The target is a DUF1667 domain-containing protein.

Target sequence: MVDVEEIDLKNVNLEKYDKKVGDSKDFVCVICPNSCRLHVEVGPTGEVDVQGYQCKRGFEYGIQEFLQPIRMLITTMKIENGVLPVIPVRSNKEVPRERIFDAIEVVNQTVAQAPVKMGDILVDNLLDLGIHVIASRDMEAK

Starting minibinder: DMFDVMDLLDEGKPEEAIAALQELIAQGMSYREARYLVNRIRAYYLNNGMEMPQELLDLIERYQ

The two are predicted to dock like this:
Amino acid sequence: MVDVEEIDLKNVNLEKYDKKVGDSKDFVCVICPNSCRLHVEVGPTGEVDVQGYQCKRGFEYGIQEFLQPIRMLITTMKIENGVLPVIPVRSNKEVPRERIFDAIEVVNQTVAQAPVKMGDILVDNLLDLGIHVIASRDMEAK
Amino acid sequence: DMFDVMDLLDEGKPEEAIAALQELIAQGMSYREARYLVNRIRAYYLNNGMEMPQELLDLIERYQ
Repeated sequence: MVDVEEIDLKNVNLEKYDKKVGDSKDFVCVICPNSCRLHVEVGPTGEVDVQGYQCKRGFEYGIQEFLQPIRMLITTMKIENGVLPVIPVRSNKEVPRERIFDAIEVVNQTVAQAPVKMGDILVDNLLDLGIHVIASRDMEAK
Repeated sequence: DMFDVMDLLDEGKPEEAIAALQELIAQGMSYREARYLVNRIRAYYLNNGMEMPQELLDLIERYQ
């Protein structure tokens, strides 16, 4: 995960993020209704430049989305003794996009036990990321 | 790509997400990726208490 509050944009490890001088991308910021059009690029000295933001959150969104896209993990998990055979689950924090299938494999190997309450931790410390998989809904026992 | 489907769900467009998934499947999307996206869409409907359309039920059956 990119620590957007601590990153030195003049000294980004470009190889770590599979970037090179001249790389660029445009985004529409989804943080608020302003829908700012962001432009992020790697300059000639390897610096990362962000344009078009109007707030700190939009700036951070552009950096994160450019360097290492993150997404909430949202899927279903098998559940025993439930009124349904699967329960919807989600991560409590965004997961790096490149780790999503590894995370899904962990969920696919997990079977929950009804009853479950929304927010119950069903997988602790997913992939050693400090992220949990939690129930998105209650599930009553049958 | 598969993340386009996820973005449509984040925009609250589940029917467009299903159509996008069907197009990606037609273009040769792997079984593993398709199965994940089916389960992602399934979770959307379950989380929102929505009745699943027949095309989603068909995909769930195909990608179990």

Nothing here is measured in an experiment: the structures and the effects on binding are all computational predictions.

## Mutant 1: A43V

What does A43V, in the binder's third helix, do? It is predicted to diminish binding. In the starting design, which is the first incumbent, Ala43 rests against the target's Thr75, whereas the mutant cannot be placed on the target with confidence. Valine branches right next to the backbone and may be too bulky for this spot.

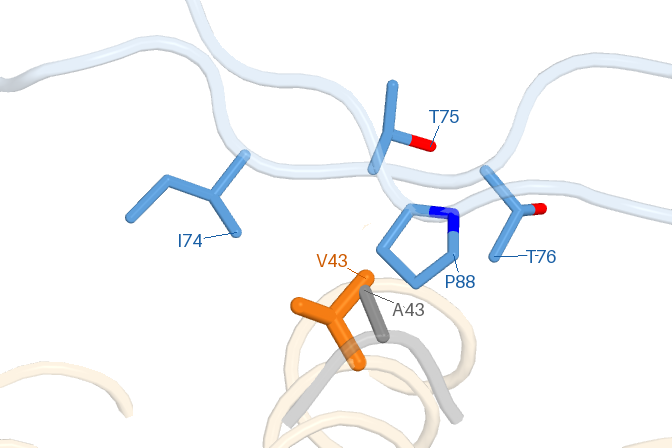
A43V beside target Ile74, Thr75, Thr76 and Pro88, with the old side chain in gray, the new one in orange and target residues in blue. Here and below, any dashes link polar atoms that lie close in one sampled model; the text follows the consensus of the predictions, so the two can differ.

## Mutant 2: F3K and N47D

How does the binder fare with F3K and N47D? The pair underperforms in silico. Phe3, in the first helix, lies against target Arg97, while Asn47, in the third, touches target Pro88 and makes a backbone hydrogen bond with Arg137. No reliable arrangement emerges for the mutant. Lysine would bring a positive charge near Arg97, a plausible penalty, though this mutant alone cannot separate the edits.

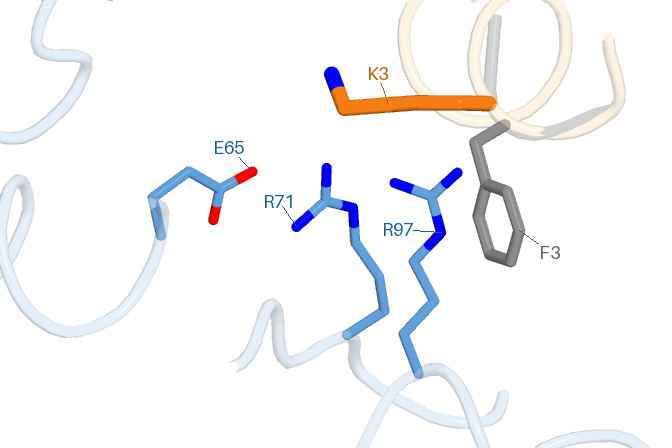
F3K, overlaid on the incumbent's pose, with target Glu65, Arg71 and Arg97.

## Mutant 3: R40K and N47S

What follows from R40K and N47S, both in the third helix? Together they are expected to reduce affinity. The incumbent sets Arg40 against target Ile74 and Asn47 against Pro88, but the mutant's position is uncertain. Lysine keeps the charge while losing arginine's flat tip, and serine has less reach than asparagine. Either change could matter.

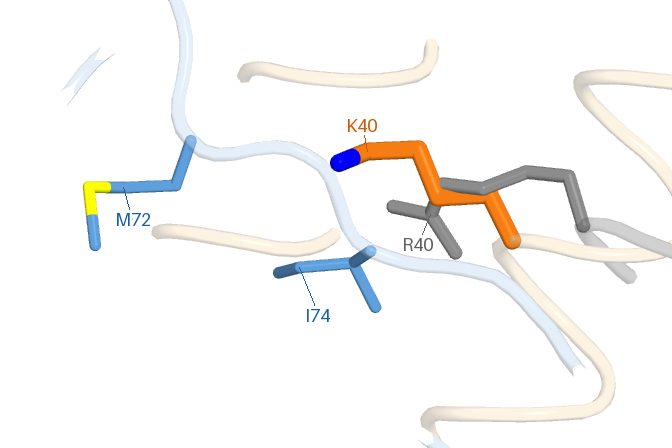
R40K next to target Met72 and Ile74.

## Mutant 4: R32I

Does R32I change the picture? This mutant is predicted to bind more weakly. The binder's Arg32 leans on Phe101, in a target helix, and with isoleucine the complex is no longer well defined. A long, flexible arginine can lie along an aromatic ring in a way that a short, branched side chain perhaps cannot.

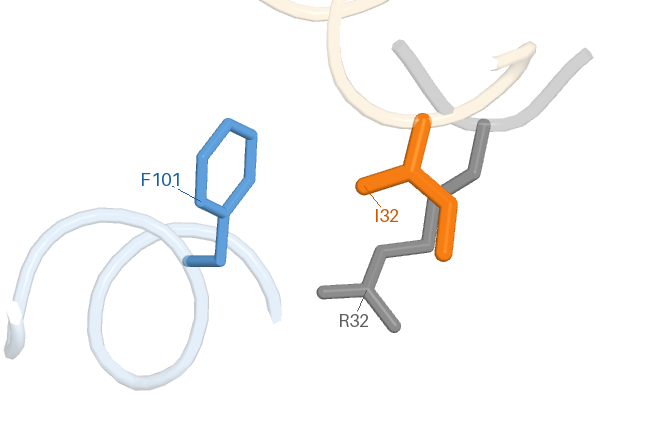
R32I and the target's Phe101.

## Mutant 5: E33L

What about E33L, one residue along? The calculation disfavors it. The binder's Glu33 only grazes target Phe101, and the leucine mutant finds no convincing placement. A hydrophobic side chain might seem a natural partner for that ring, so the contacts leave this result unexplained.

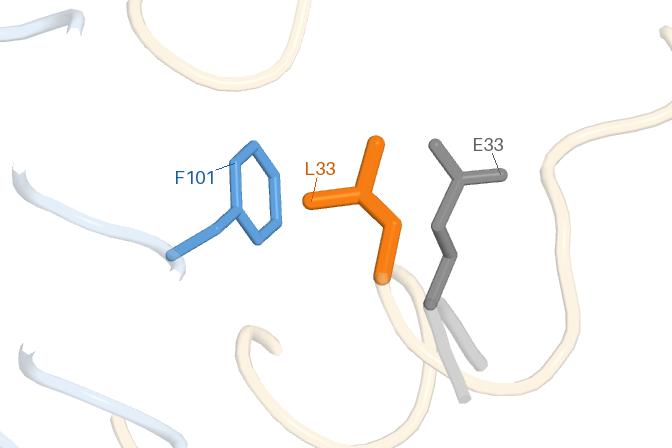
E33L near target Phe101.

## Mutant 6: E33W, R35M and R40K

How do E33W, R35M and R40K act together? They are predicted to diminish binding. In the incumbent, Glu33 and Arg35 merely brush the target's Phe101 and Asn108, respectively, and Arg40 meets Ile74. The mutant removes two charges from the third helix and adds a large ring. Its binding mode is unresolved, and no single edit can be blamed.

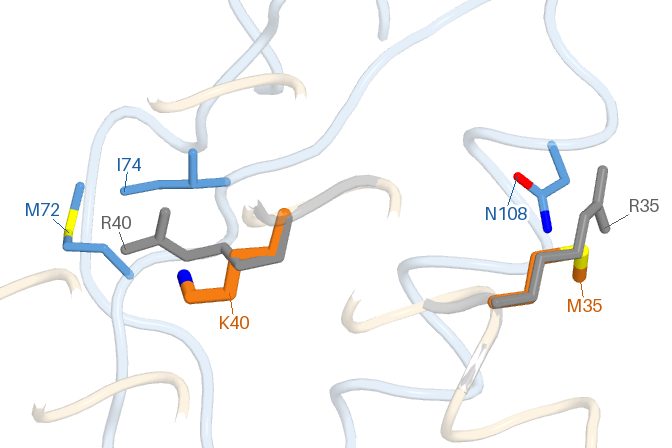
R40K and R35M with target Met72, Ile74 and Asn108.

## Mutant 7: F3K, R40F and L46R

What happens with F3K, R40F and L46R? The combination is expected to reduce affinity, and it yields no dependable model of the complex. The original side chains touch the target's Arg97, Ile74 and Pro88, in that order, and Leu46 also makes a backbone hydrogen bond with Arg137. Lys3 and Arg46 would each put positive charge near a target arginine. That could account for the loss, leaving the effect of Phe40 open.

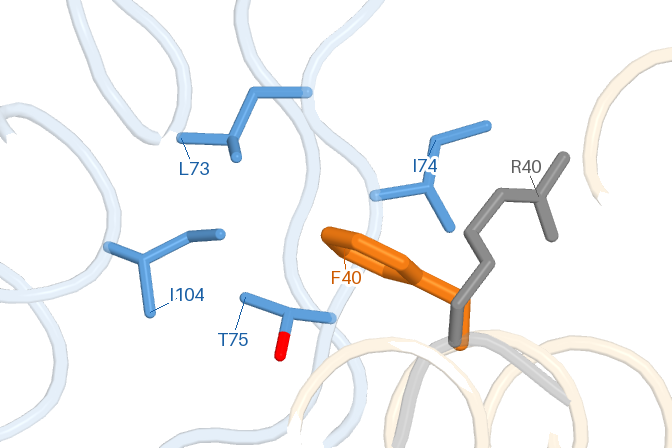
R40F, superposed on the incumbent's pose, among target Leu73, Ile74, Thr75 and Ile104.

## Mutant 8: A43E

How does A43E compare with the incumbent? It underperforms in silico. Where alanine sits against target Thr75, glutamate leaves the binder without a clear position. Branched valine and charged glutamate are both larger than alanine, which suggests that space is the shared problem. Burying a carboxylate could add to the cost.

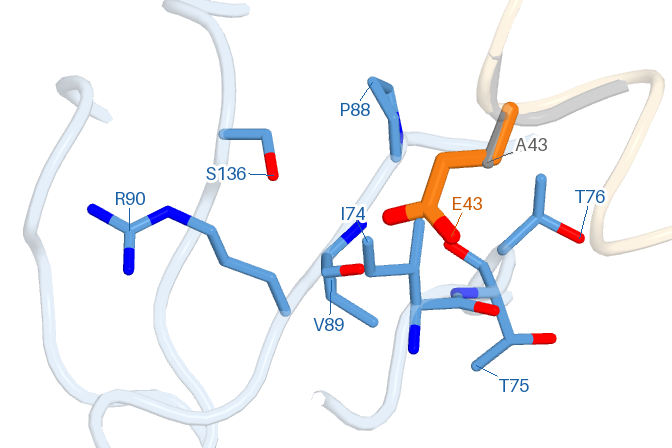
A43E, laid onto the incumbent's pose, with target Ile74, Thr75, Thr76, Pro88, Val89, Arg90 and Ser136.

## Mutant 9: N47D

What does N47D do by itself? Predicted binding is essentially unchanged, and the incumbent stays. Aspartate, similar in shape to asparagine, keeps the contact with target Pro88 and trades the backbone hydrogen bond with Arg137 for a hydrogen bond to Ser136. This tolerance points to F3K as the likelier source of trouble in mutant 2.

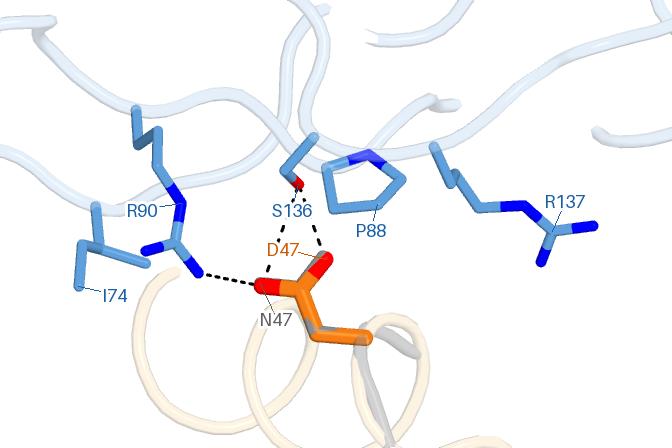
N47D amid target Ile74, Pro88, Arg90, Ser136 and Arg137.

## Mutant 10: E33F

Where does E33F leave the design? It is predicted to bind more weakly. The light touch of Glu33 on target Phe101 gives way to an uncertain complex, with no evidence of ring stacking. Leucine and phenylalanine each fall short here, so the binder may depend on glutamate's charge or polarity for reasons the contacts do not reveal.

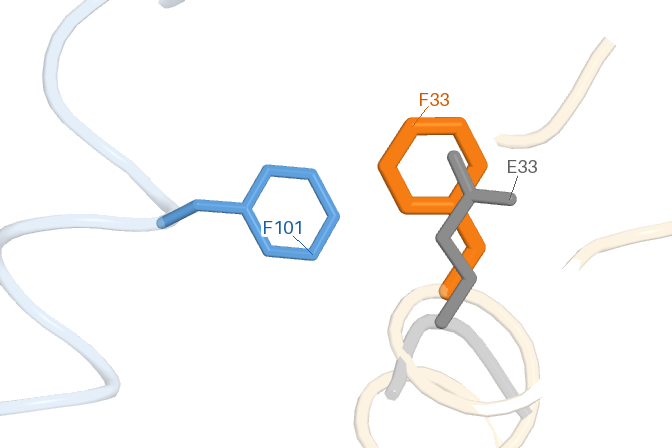
E33F beside target Phe101.

## Mutant 11: R42W

What is the effect of R42W, in the third helix? It is predicted to boost binding greatly, and the mutant becomes the incumbent. Tryptophan touches the same target strand residues as arginine, Thr76 and Val86, but its broad, uncharged ring probably covers their methyl groups better. Farther along the helix, the binder's Tyr36 gains contacts with target Leu73 and Thr75 and a hydrogen bond to the backbone of Ile74, hinting that the whole helix is better seated.

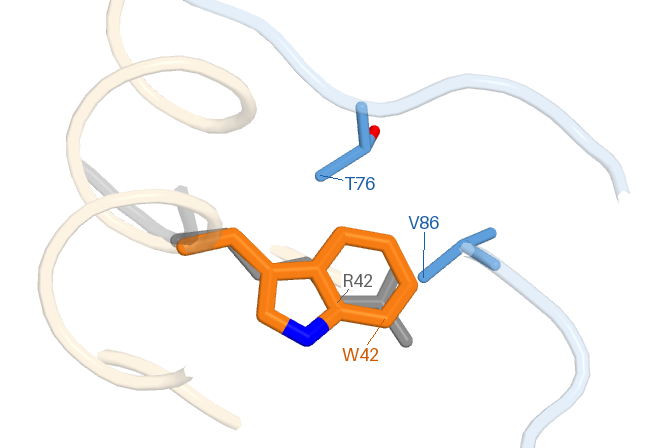
R42W against target Thr76 and Val86.

## Mutant 12: E33D, R40A and L46F

With Trp42 in place, how do E33D, R40A and L46F fare? The calculation strongly disfavors them. In the incumbent, Glu33 rests on target Phe101, Arg40 touches Ile74 and hydrogen-bonds to the backbone of Met72, and Leu46 lies on Pro88. The mutant has no trustworthy placement. Shortening the first two side chains could remove support and enlarging the third could cause crowding, but these effects cannot be told apart.

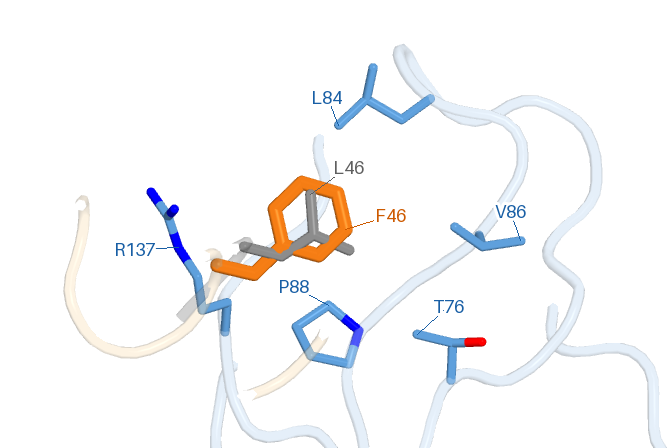
L46F with target Thr76, Leu84, Val86, Pro88 and Arg137.

## Mutant 13: R32M and W42M

What comes of R32M and W42M? This mutant is predicted to bind far more weakly. Met32 hardly reaches target Phe101, which Arg32 leans on, and Met42 keeps Thr76 but loses Val86. Elsewhere, the binder's Tyr36 leaves Thr75 and Ala43 leaves Pro88, although Asp1 gains a salt bridge with target Arg97. Given mutant 11, losing the tryptophan ring is a likely contributor, but R32M may share responsibility.

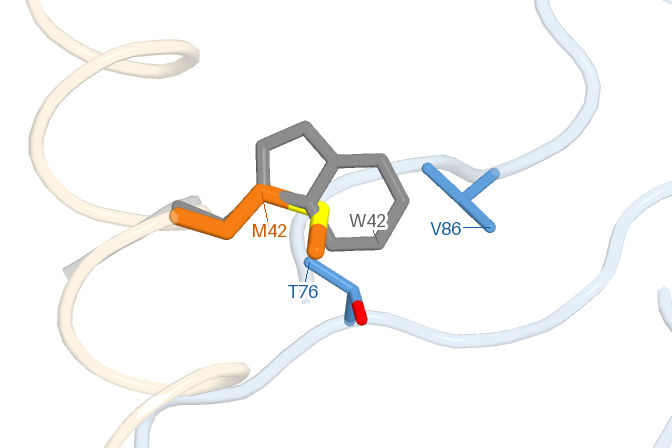
W42M alongside target Thr76 and Val86.

## Mutant 14: F3Y, N39D and A43L

How does the design respond to F3Y, N39D and A43L? They are expected to reduce affinity sharply, and the mutant cannot be positioned reliably. In the incumbent, Phe3 touches target Arg71 and Arg97, Asn39 skims Thr75 and Thr76, and Ala43 nestles against Thr75 and Pro88. Leucine fits the pattern of larger residues faring poorly at position 43, though the added hydroxyl at 3 or charge at 39 could also count.

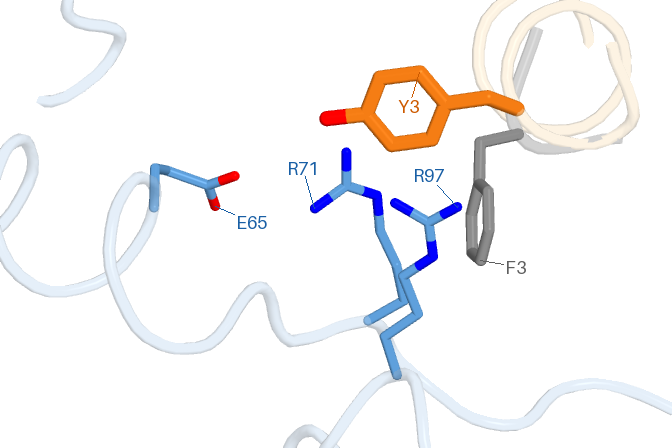
F3Y, overlaid on the incumbent's pose, near target Glu65, Arg71 and Arg97.

## Mutant 15: L24A, Q27E and L37A

What do L24A and Q27E, in the second helix, do together with L37A in the third? The trio outperforms in silico and joins Trp42 in the new incumbent. None of these positions touches the target consistently, before or after. Yet the binder's Met2 gains target Ile104, and Phe3 gains Ile100 and Phe101 while leaving Arg71. The binder's Arg32 also leaves Phe101, and Tyr36 leaves Leu73. Trimming the leucines may let the helices shift and bring the first closer to this hydrophobic patch, but no edit can be credited individually.

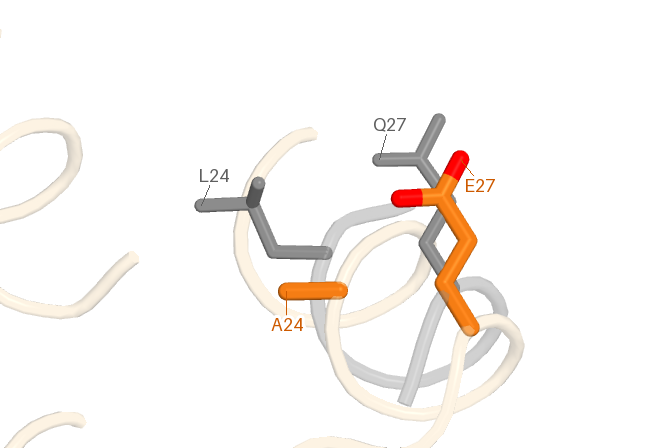
L24A and Q27E, with no target residue near enough to be drawn.

## Mutant 16: E11Q and R40F

What is the result of E11Q and R40F? They are expected to enhance affinity, and both are carried forward. Position 11, in the first helix, has no lasting target contact in either form. Arg40 lies on target Ile74, whereas Phe40 meets Thr75 and Ile104, where a nonpolar ring seems well suited. The binder's Asn39 also gains a hydrogen bond to Thr76, and Ala43 now touches Ile74. R40F is the more obvious contributor, but it is never tested alone and also appears in the disfavored mutant 7, so its value may depend on the surrounding sequence.

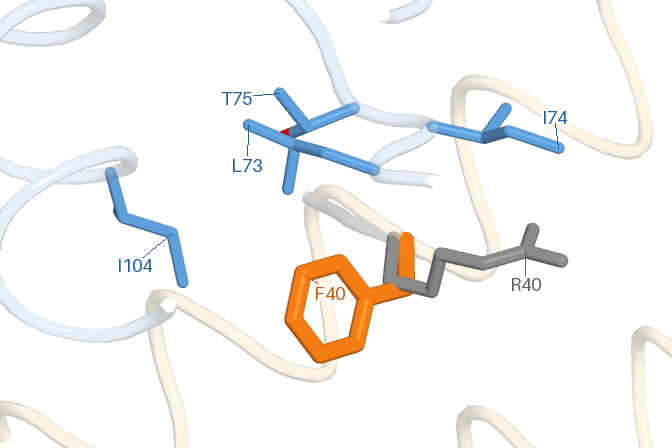
R40F with target Leu73, Ile74, Thr75 and Ile104.

## What the target asks of a binder

The best design overall is mutant 16, carrying E11Q, L24A, Q27E, L37A, R40F and R42W. It is predicted to bind far more tightly than the starting design, with a confidently modelled interface.

Final sequence: DMFDVMDLLDQGKPEEAIAALQEAIAEGMSYREARYAVNFIWAYYLNNGMEMPQELLDLIERYQ

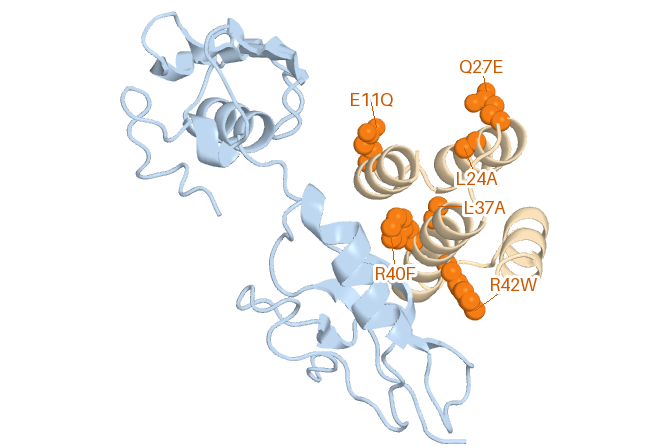
The whole final complex, with the target in pale blue, the binder in pale orange and side chains that differ from the start as orange spheres.

Along the target's strands, the predictions favor a broad aromatic ring at binder position 42, over Thr76 and Val86. Tryptophan there is the only gain traced to a single edit. They also favor a small alanine at 43, against Ile74 and Thr75, and, in the final context, phenylalanine at 40, spanning Thr75 and Ile104. The binder's Asn39 adds a hydrogen bond to Thr76, while Leu46 and Asn47 cover Pro88. Aspartate serves about as well at 47 in the starting design.

On the target's helical patch, the favored design presents mostly nonpolar surface. Its Met2, Phe3 and Tyr36 share Arg97, Ile100, Phe101 and Ile104, with Glu33 also resting on Phe101. Polar links complete the interface: binder Tyr36 hydrogen-bonds to Glu105, and Asp7 forms a salt bridge with Arg71. The binder's Arg35 remains close to the like-charged target Lys78, a possible weak point.

The calculations argue against enlarging Ala43, making position 33 hydrophobic or putting isoleucine at 32 in the starting design. Less directly, they discourage lysine at 3 and methionine at 42. Positions away from the target also deserve attention, since edits there can improve predicted binding, apparently by adjusting how the contact residues are presented.